Reshaping a nanobody against a bacterial HicB family antitoxin

Our starting design is a 126-residue nanobody, modelled with all three of its binding loops against a HicB family antitoxin from a bacterial type II toxin-antitoxin system.

Target sequence: MSHKFTAIVQQHGPFWIGWIVEVPGVNGQGSTRRELLDSLRSALRQTLEMNRDDALAAAEPPYEQEMIEVEAP

Starting nanobody: QVQLQESGGGLVQAGGSLRLSCAASGGDSLLLVMAWFRQAPGKAREFAAGISLVPPRTDYEDSVKGRFTISRDNAKNTMYLQMNSLKPEDTAVYYCAAVFVGYGSGSLSGVKYDYWGKGTQVTVSS

The predicted pose of the binder on its target:
């Protein structure tokens, strides 16, 4: 199951800039819309992995992991 | 290569105002996040204010909220810090910082800034 995220994209002079609405700190730029979207996808994947790794490293035993699923808004 | 040049520092009496400027030059990309840091004598360099285009927002360190206002003129690629109601504890070297892409937390104080100016001295006399 793929996760969908919302990108805000804007043209700012010769640049395309944007960010991911649902994940603070994920932003990017590119000289084309496609380059921007590729940058955002890469930054998003990296950020989600880092946040997961950091949260798991902070957990002190005893704990359990549970998978939960939510409906998209 | 991006260069950041601060100006507008100086000596001012407590209660006075200064406006700092940071002009950016030399880059082929837009600086998406910019900030002012300051370093008082004998202290670590600390975040004062930041401004982002992605998303549009500003952040301030608690001790300057309501007194300092950060802004930018994207046409001139210049950032400003309006400092009002200055206090002796605001005495510091003020540094401009910037980055093309900010990663990390949603806080602008936590962004890793790649480019730094040489600093401008602000001295507030009692």
């Amino acid at each position: 199951m793929s996760h969908k995220f919302t990108a805000i994209v804007q043209q700012h002079g010769p640049f395309w800039i944007g960010w991911i609405v649902e994940v603070p700190g994920v932003n990017g730029q590119g000289s084309t819309r496609r380059e921007l979207l590729d940058s955002l996808r890469s930054a998003l994947r990296q950020t989600l992995e880092m946040n997961r790794d950091d949260a798991l490293a902070a957990a002190e035993p005893p704990y359990e992991q549970e998978m939960i699923e939510v409906e998209a808004p | 290569q991006v260069q950041l040049q601060e100006s507008g520092g100086g000596l001012v009496q407590a209660g006075g105002s200064l406006r700092l400027s940071c002009a950016a030059s030399g880059g082929d990309s837009l600086l998406l996040v910019m900030a002012w840091f300051r370093q008082a004598p004998g202290k670590a360099r600390e975040f004062a204010a930041g401004i982002s285009l992605v998303p549009p927002r500003t952040d301030y360190e608690d001790s300057v909220k309501g007194r300092f206002t950060i802004s930018r003129d994207n046409a001139k690629n210049t950032m400003y810090l309006q400092m009002n109601s200055l206090k002796p504890e605001d005495t510091a070297v003020y540094y401009c910082a910037a980055v093309f892409v900010g990663y990390g937390s949603g806080s602008l104080s936590g962004v890793k800034y790649d480019y730094w100016g040489k600093g401008t001295q602000v001295t507030v006399s009692s």

Numbering runs sequentially along each chain and follows no antibody scheme. From CDR1, Leu30 lies against the target's His12 and Phe15, and Leu32 against its Ile17, Gly28 and Gln29. From CDR2, Val54, Pro55 and Pro56 gather around the target's Trp19, while CDR3 residues 100 to 102 follow the target strand from Asn27 to Gln29.

Every structure and effect here is computed rather than measured, resting on how a structure prediction model scores the interface. Each trial makes one or two swaps in the best nanobody so far, which we call the parent sequence.

Trial 1. We begin with aspartate in place of Ser29 and arginine in place of Pro55. Ser29, in CDR1, grazes the target's Phe15 and Gln29, and Pro55, in CDR2, rests on its Trp19. The pair is inferior by the score, and the model cannot place the nanobody with confidence. Trading a rigid ring for a long, charged chain may spoil the fit against tryptophan, but the aspartate could also be responsible.

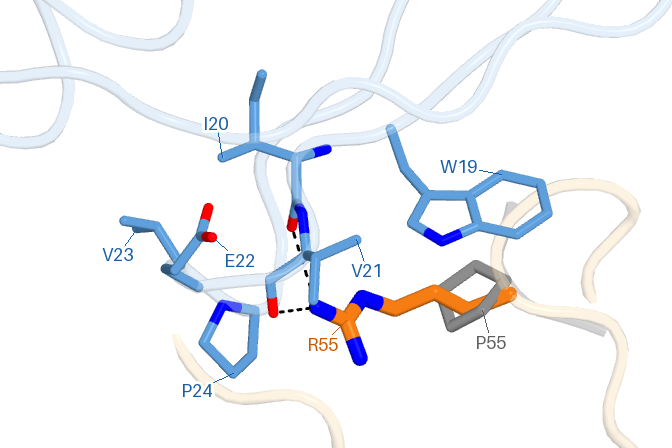
Arginine in place of Pro55 near the target's Trp19, with the old side chain gray, the new one orange and target residues blue. In every panel, a dashed line is a polar contact in that particular model; only those that persist from model to model count as bonds in the text.

Trial 2. Next come threonine in place of Ser52 and glutamine in place of Gly102. Ser52, in CDR2, has no lasting contact, while the backbone of Gly102, in CDR3, hydrogen-bonds to the target's Asn27. This variant is superior by the score and becomes the parent sequence. Gln102 keeps that bond, adds a backbone-to-backbone one with Asn27 and leans on the target's Gly25; Thr52 stays clear. Elsewhere, the binder's Leu32 shifts from target Ile17 to Asn27, Leu53 reaches target His12, Val54 exchanges packing on Asn27 for a backbone hydrogen bond, and Pro56 leaves target Trp19. Glutamine may steady the loop along the strand, though neither swap is tested alone.

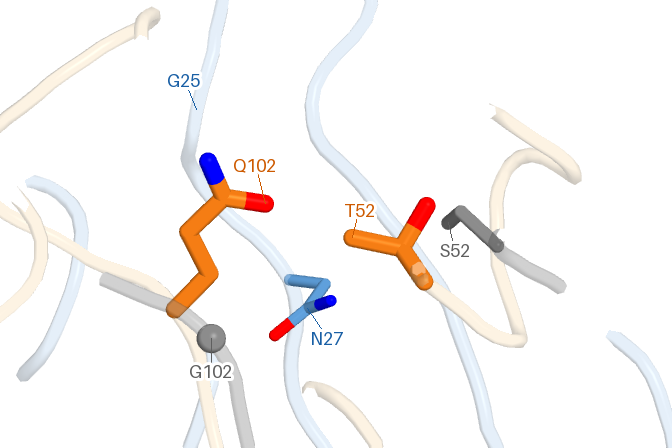
Glutamine in place of Gly102 and threonine in place of Ser52, with the target's Gly25 and Asn27.

Trial 3. Now we have aspartate in place of Val101, a CDR3 residue that sits against the target's Gly28. The swap is predicted to be very harmful, and no reliable binding arrangement emerges. Glycine leaves the face of a strand open for a neighbor to cover, and a carboxylate there would probably lose its water without finding a partner.

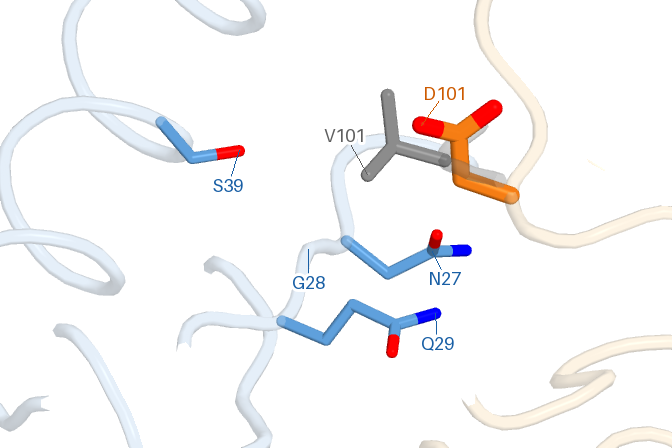
Aspartate in place of Val101, beside the target's Asn27, Gly28, Gln29 and Ser39.

Trial 4. Here phenylalanine goes in place of Ser29 and isoleucine in place of Leu53. The serine only brushes the target's Phe15 and Gln29, whereas the CDR2 leucine nestles against its His12 and Ile17. By the score the result is far inferior, with no dependable placement. The large ring may crowd CDR1, or isoleucine's branch near the backbone may fit poorly.

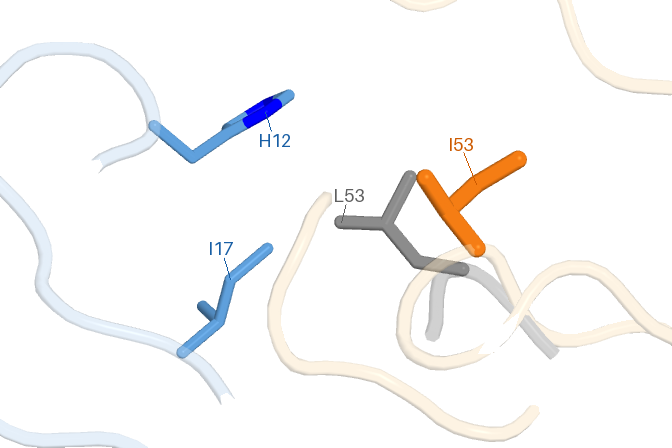
Isoleucine in place of Leu53, laid onto the earlier design's pose beside the target's His12 and Ile17.

Trial 5. Consider glutamate in place of Phe100, whose backbone in CDR3 hydrogen-bonds to the target's Gln29. This swap is predicted to be helpful, and it joins the parent sequence. Glu100 makes the same bond and nothing new, so the contacts do not explain the gain. They do suggest that this position needs no aromatic ring.

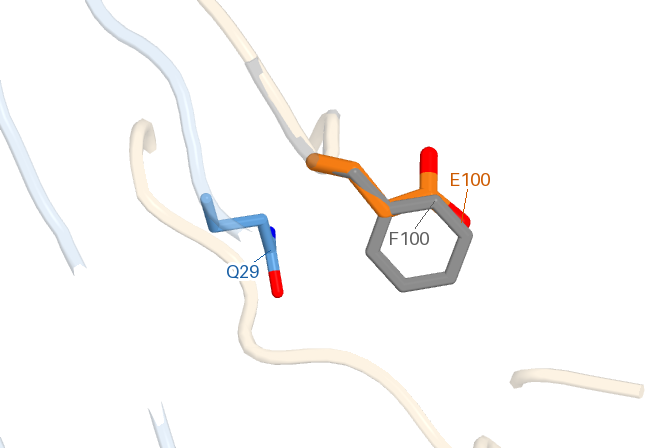
Glutamate in place of Phe100, next to the target's Gln29.

Trial 6. Further along CDR3, we have leucine in place of Gly104 and asparagine in place of Ser105. The glycine's backbone bonds to Thr47 on a target helix, and the serine skims the target's Gly25. Together the swaps are predicted to be strongly harmful, leaving the complex uncertain. Perhaps the loop passes too near the helix for a side chain at 104, although the asparagine may contribute.

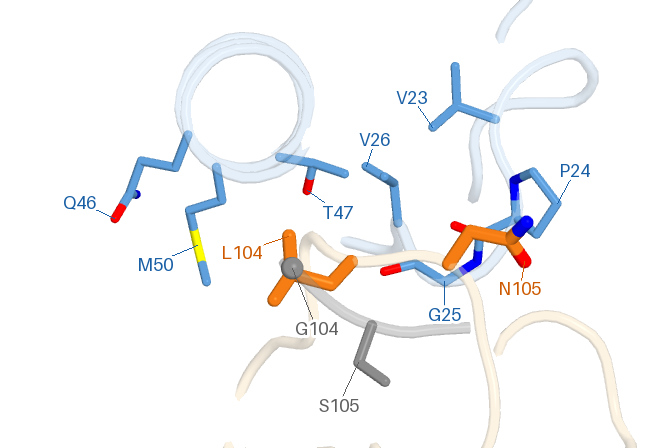
Leucine in place of Gly104 and asparagine in place of Ser105, laid onto the earlier pose near the target's Gly25, Thr47 and Met50.

Trial 7. This trial puts leucine in place of Ser29 and aspartate in place of Ser105. Both serines make only glancing contact, the first with the target's Phe15 and Gln29, the second with its Gly25. The variant is far inferior by the score and has no trustworthy pose. Small polar residues can help shape a loop while hardly touching the target, which may apply to either.

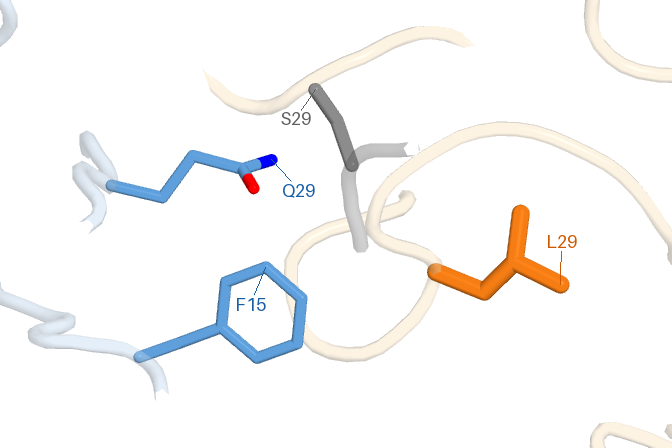
Leucine in place of Ser29, laid onto the earlier pose beside the target's Phe15 and Gln29.

Trial 8. In CDR1, take glutamate in place of Asp28 and isoleucine in place of Val33. The old residues just reach the target's Phe15 and Asn27, respectively. The pair is predicted to be very harmful, and the model settles on no convincing complex. Each swap adds just one carbon, and such faint contacts offer little explanation.

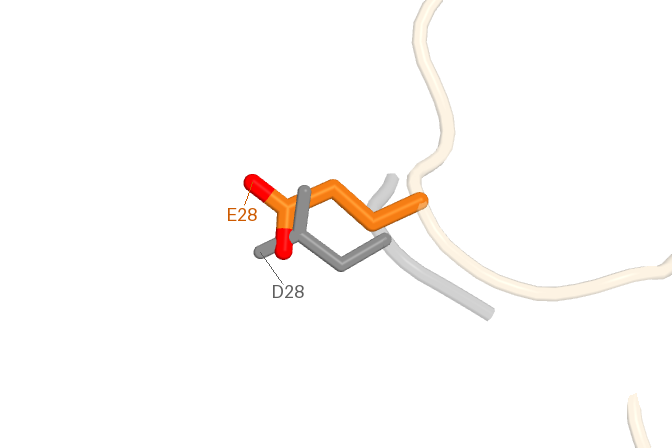
Glutamate in place of Asp28, with no target residue close enough to be drawn.

Trial 9. Back in CDR3, we have threonine in place of Gln102 and histidine in place of Gly104. Gln102 lies on the target's Gly25 and bonds twice to its Asn27, while Gly104 bonds to its Thr47. By the score, this design is much inferior. Thr102 retains just one bond to Asn27, and His104 pairs with the backbone of Gly25 instead of bonding to Thr47. The neighboring shifts from trial 2 also reverse, suggesting that these CDR3 positions influence how the other loops sit.

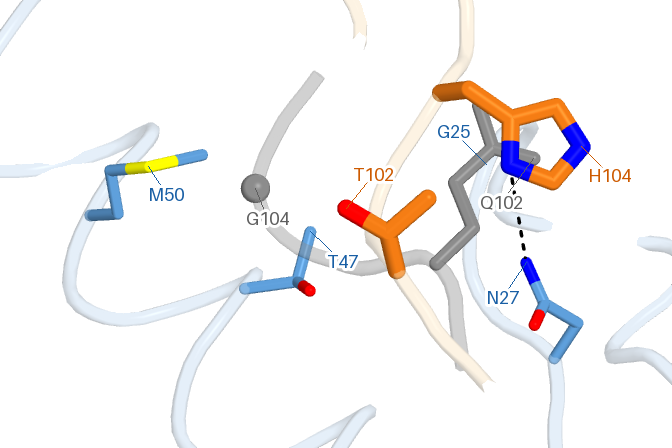
Threonine in place of Gln102 and histidine in place of Gly104, with the target's Gly25, Asn27, Thr47 and Met50.

Trial 10. Now isoleucine stands in place of Leu32 and asparagine in place of Gln102. The CDR1 leucine covers the target's Asn27 and Gly28, and the glutamine engages its Gly25 and Asn27. The predicted effect is very harmful, with no credible placement. Both swaps preserve chemical character, so branching or reach probably matters along this strand, though we cannot say which.

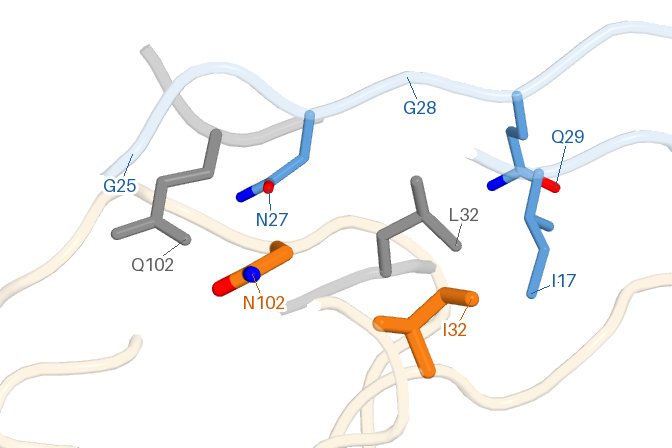
Isoleucine in place of Leu32 and asparagine in place of Gln102, near the target's Gly25, Asn27 and Gly28.

Trial 11. Next is proline in place of Leu30, with tyrosine in place of Ser105. Leu30 lies against the target's His12 and Phe15 and bonds through its backbone to Gln29; Ser105 grazes target Gly25. The combination is far inferior by the score, and its position on the target is unresolved. Proline may constrain CDR1, or tyrosine may crowd CDR3.

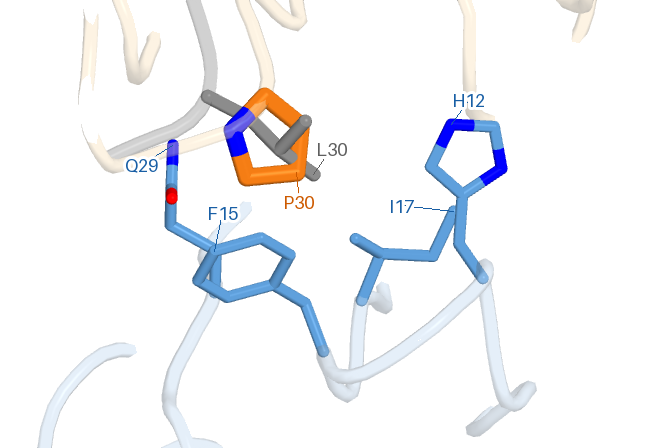
Proline in place of Leu30, beside the target's His12, Phe15, Ile17 and Gln29.

Trial 12. Consider aspartate in place of Tyr103. This CDR3 tyrosine lies across the target's helical Ala43, Gln46 and Met50, and pairs backbone to backbone with its Gly25. The swap is predicted to be harmful. Asp103 only brushes the target's Gly25, Thr47 and Met50. The binder's Gly104 takes over the Gly25 bond, and Gln102 loses its backbone pairing with target Asn27. A short, charged side chain apparently cannot replace the ring's broad cover of the helix.

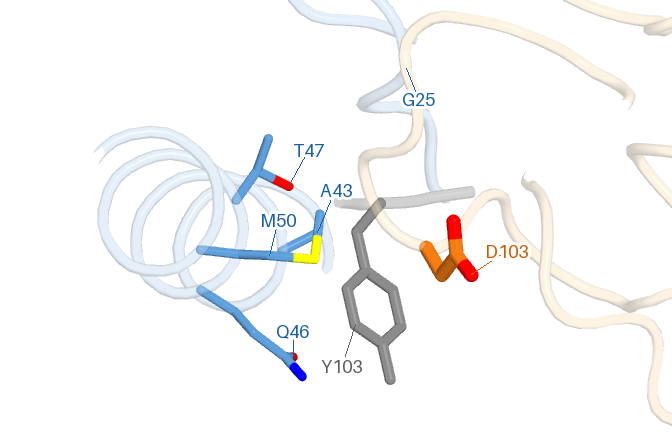
Aspartate in place of Tyr103, with the target's Gly25, Ala43, Gln46 and Met50.

Trial 13. In CDR2 we have asparagine in place of Val54, which sits on the target's Ile17, Gly18 and Trp19 and makes a backbone bond to its Asn27. The variant proves far inferior by the score. Yet Asn54 keeps that bond, still meets Ile17 and Trp19, and adds side-chain hydrogen bonds to Asn27 and the Gly18 backbone. Those bonds probably fail to repay the cost of burying an amide in a largely nonpolar patch.

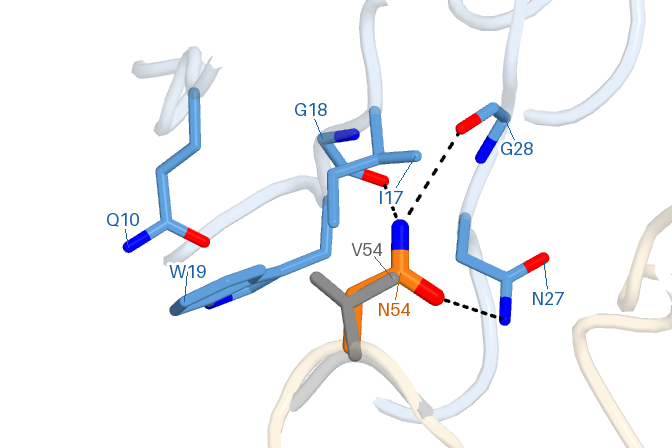
Asparagine in place of Val54, among the target's Ile17, Gly18, Trp19 and Asn27.

Trial 14. Later in CDR3 come aspartate in place of Gly106 and arginine in place of Gly110. The first glycine skims the target's Pro24 and Gly25, and the second has no consistent contact. The pair is predicted to be helpful and is carried into the parent sequence. Asp106 rests on Pro24 and hydrogen-bonds to the backbone of Gly25, while Arg110 forms a salt bridge with the target's Asp54. Both charges find partners, and losing two glycines may stiffen the loop, but their shares of the gain are unknown.

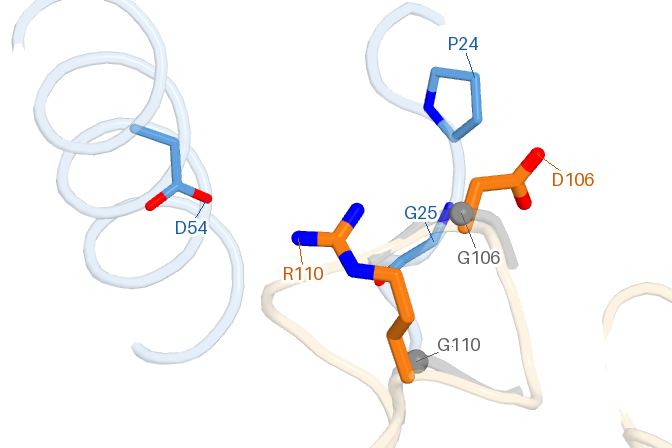
Aspartate in place of Gly106 and arginine in place of Gly110, with the target's Pro24, Gly25 and Asp54.

Trial 15. Here we have asparagine in place of Leu32 and serine in place of Leu53. Leu32 spans the target's Asn27 to Gln29, and Leu53 meets its His12 and Ile17. The score marks this variant as far inferior, and no firm pose appears. Losing nonpolar bulk is a plausible cause, although the earlier isoleucine variants hint that leucine's shape matters too.

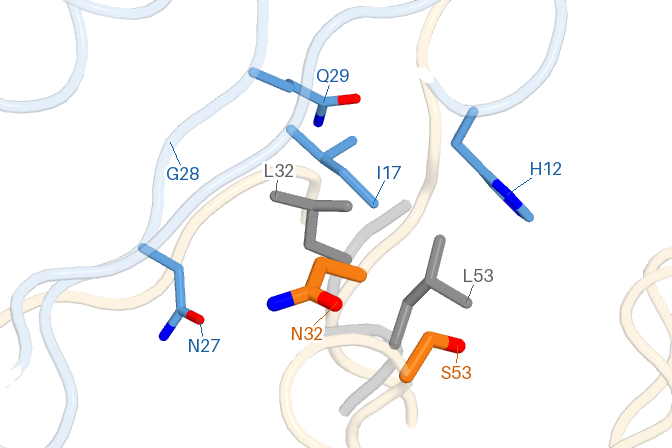
Asparagine in place of Leu32 and serine in place of Leu53, near the target's His12, Ile17 and Asn27 to Gln29.

Trial 16. This time leucine goes in place of Ser29 alone, where the serine lightly touches the target's Phe15 and Gln29. It is predicted to be very harmful, and the model finds no secure placement. This swap could therefore account for trial 7 by itself. Aspartate, phenylalanine and leucine are all larger than serine, so limited room or an altered loop shape would fit all the results here.

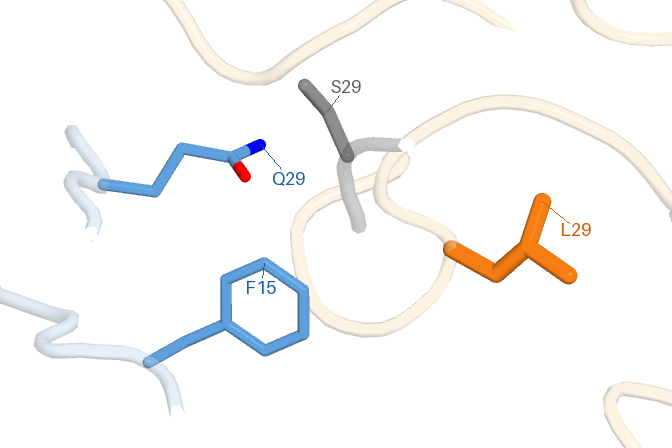
Leucine alone in place of Ser29, laid onto the earlier pose next to the target's Phe15 and Gln29.

Trial 17. Proline returns in place of Leu30, now with leucine in place of Val101. Leu30 engages the target's His12, Phe15 and Gln29, and Val101 covers its Gly28. The design is far inferior by the score. Even so, Pro30 keeps the old contacts, both new residues press on Gln29, and the binder's Leu32 regains target Ile17. The contacts do not explain the drop, though strain or crowding is possible.

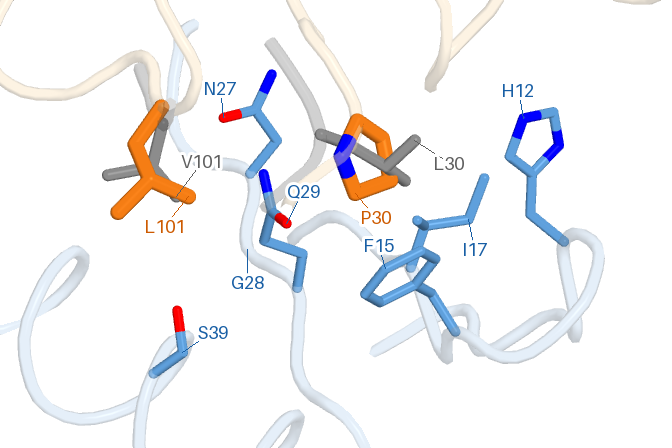
Proline in place of Leu30 and leucine in place of Val101, with the target's His12, Phe15, Gly28 and Gln29.

Trial 18. Now take alanine in place of Val33 and valine in place of Tyr103. Val33 grazes the target's Asn27, while Tyr103 bonds to its Gly25 and covers Ala43, Gln46 and Met50. The pair is predicted to be harmful. Ala33 has no lasting contact, and Val103 keeps Ala43 and Gln46 but loses Met50 and the Gly25 bond. The binder's Gln102 trades its backbone pairing with Asn27 for a side-chain bond. As with aspartate, the smaller residue at 103 seems to unsettle CDR3, although alanine may share the cost.

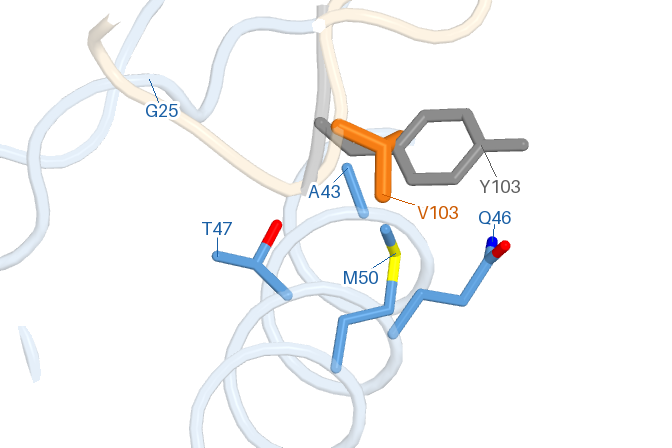
Valine in place of Tyr103, with the target's Gly25, Ala43, Gln46 and Met50.

The best design overall comes from trial 14 and carries Thr52, Glu100, Gln102, Asp106 and Arg110. It is far superior to the start by the score, with a moderately confident predicted interface.

Final nanobody: QVQLQESGGGLVQAGGSLRLSCAASGGDSLLLVMAWFRQAPGKAREFAAGITLVPPRTDYEDSVKGRFTISRDNAKNTMYLQMNSLKPEDTAVYYCAAVEVQYGSDSLSRVKYDYWGKGTQVTVSS

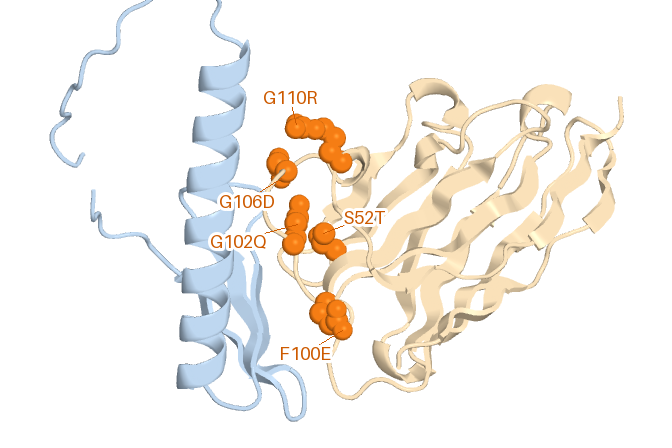
The whole final complex, with the target pale blue, the binder pale orange and side chains that differ from the start as orange spheres.

So what does this target want? The predictions favor nonpolar cover on its strands: the binder's Leu30 and Leu53 around target His12, Phe15 and Ile17, Val54 and Pro55 at target Trp19, and Leu32 and Val101 over target Gly28. They favor a CDR3 whose backbone bonds along target Gly25 to Gln29, with glutamate at 100, glutamine at 102, and a large ring at 103 followed by glycine against the helix. Charges suit the edge, where the binder's Asp106 meets the target's Gly25 backbone and Arg110 reaches its Asp54.

The single swaps argue against leucine at binder position 29, asparagine at 54, and aspartate at 101 or 103. Paired swaps add weaker warnings against proline at 30, replacing the leucines at 32 and 53, and enlarging 104 or 105. In these predictions, even extra contacts are no sure sign of a better fit.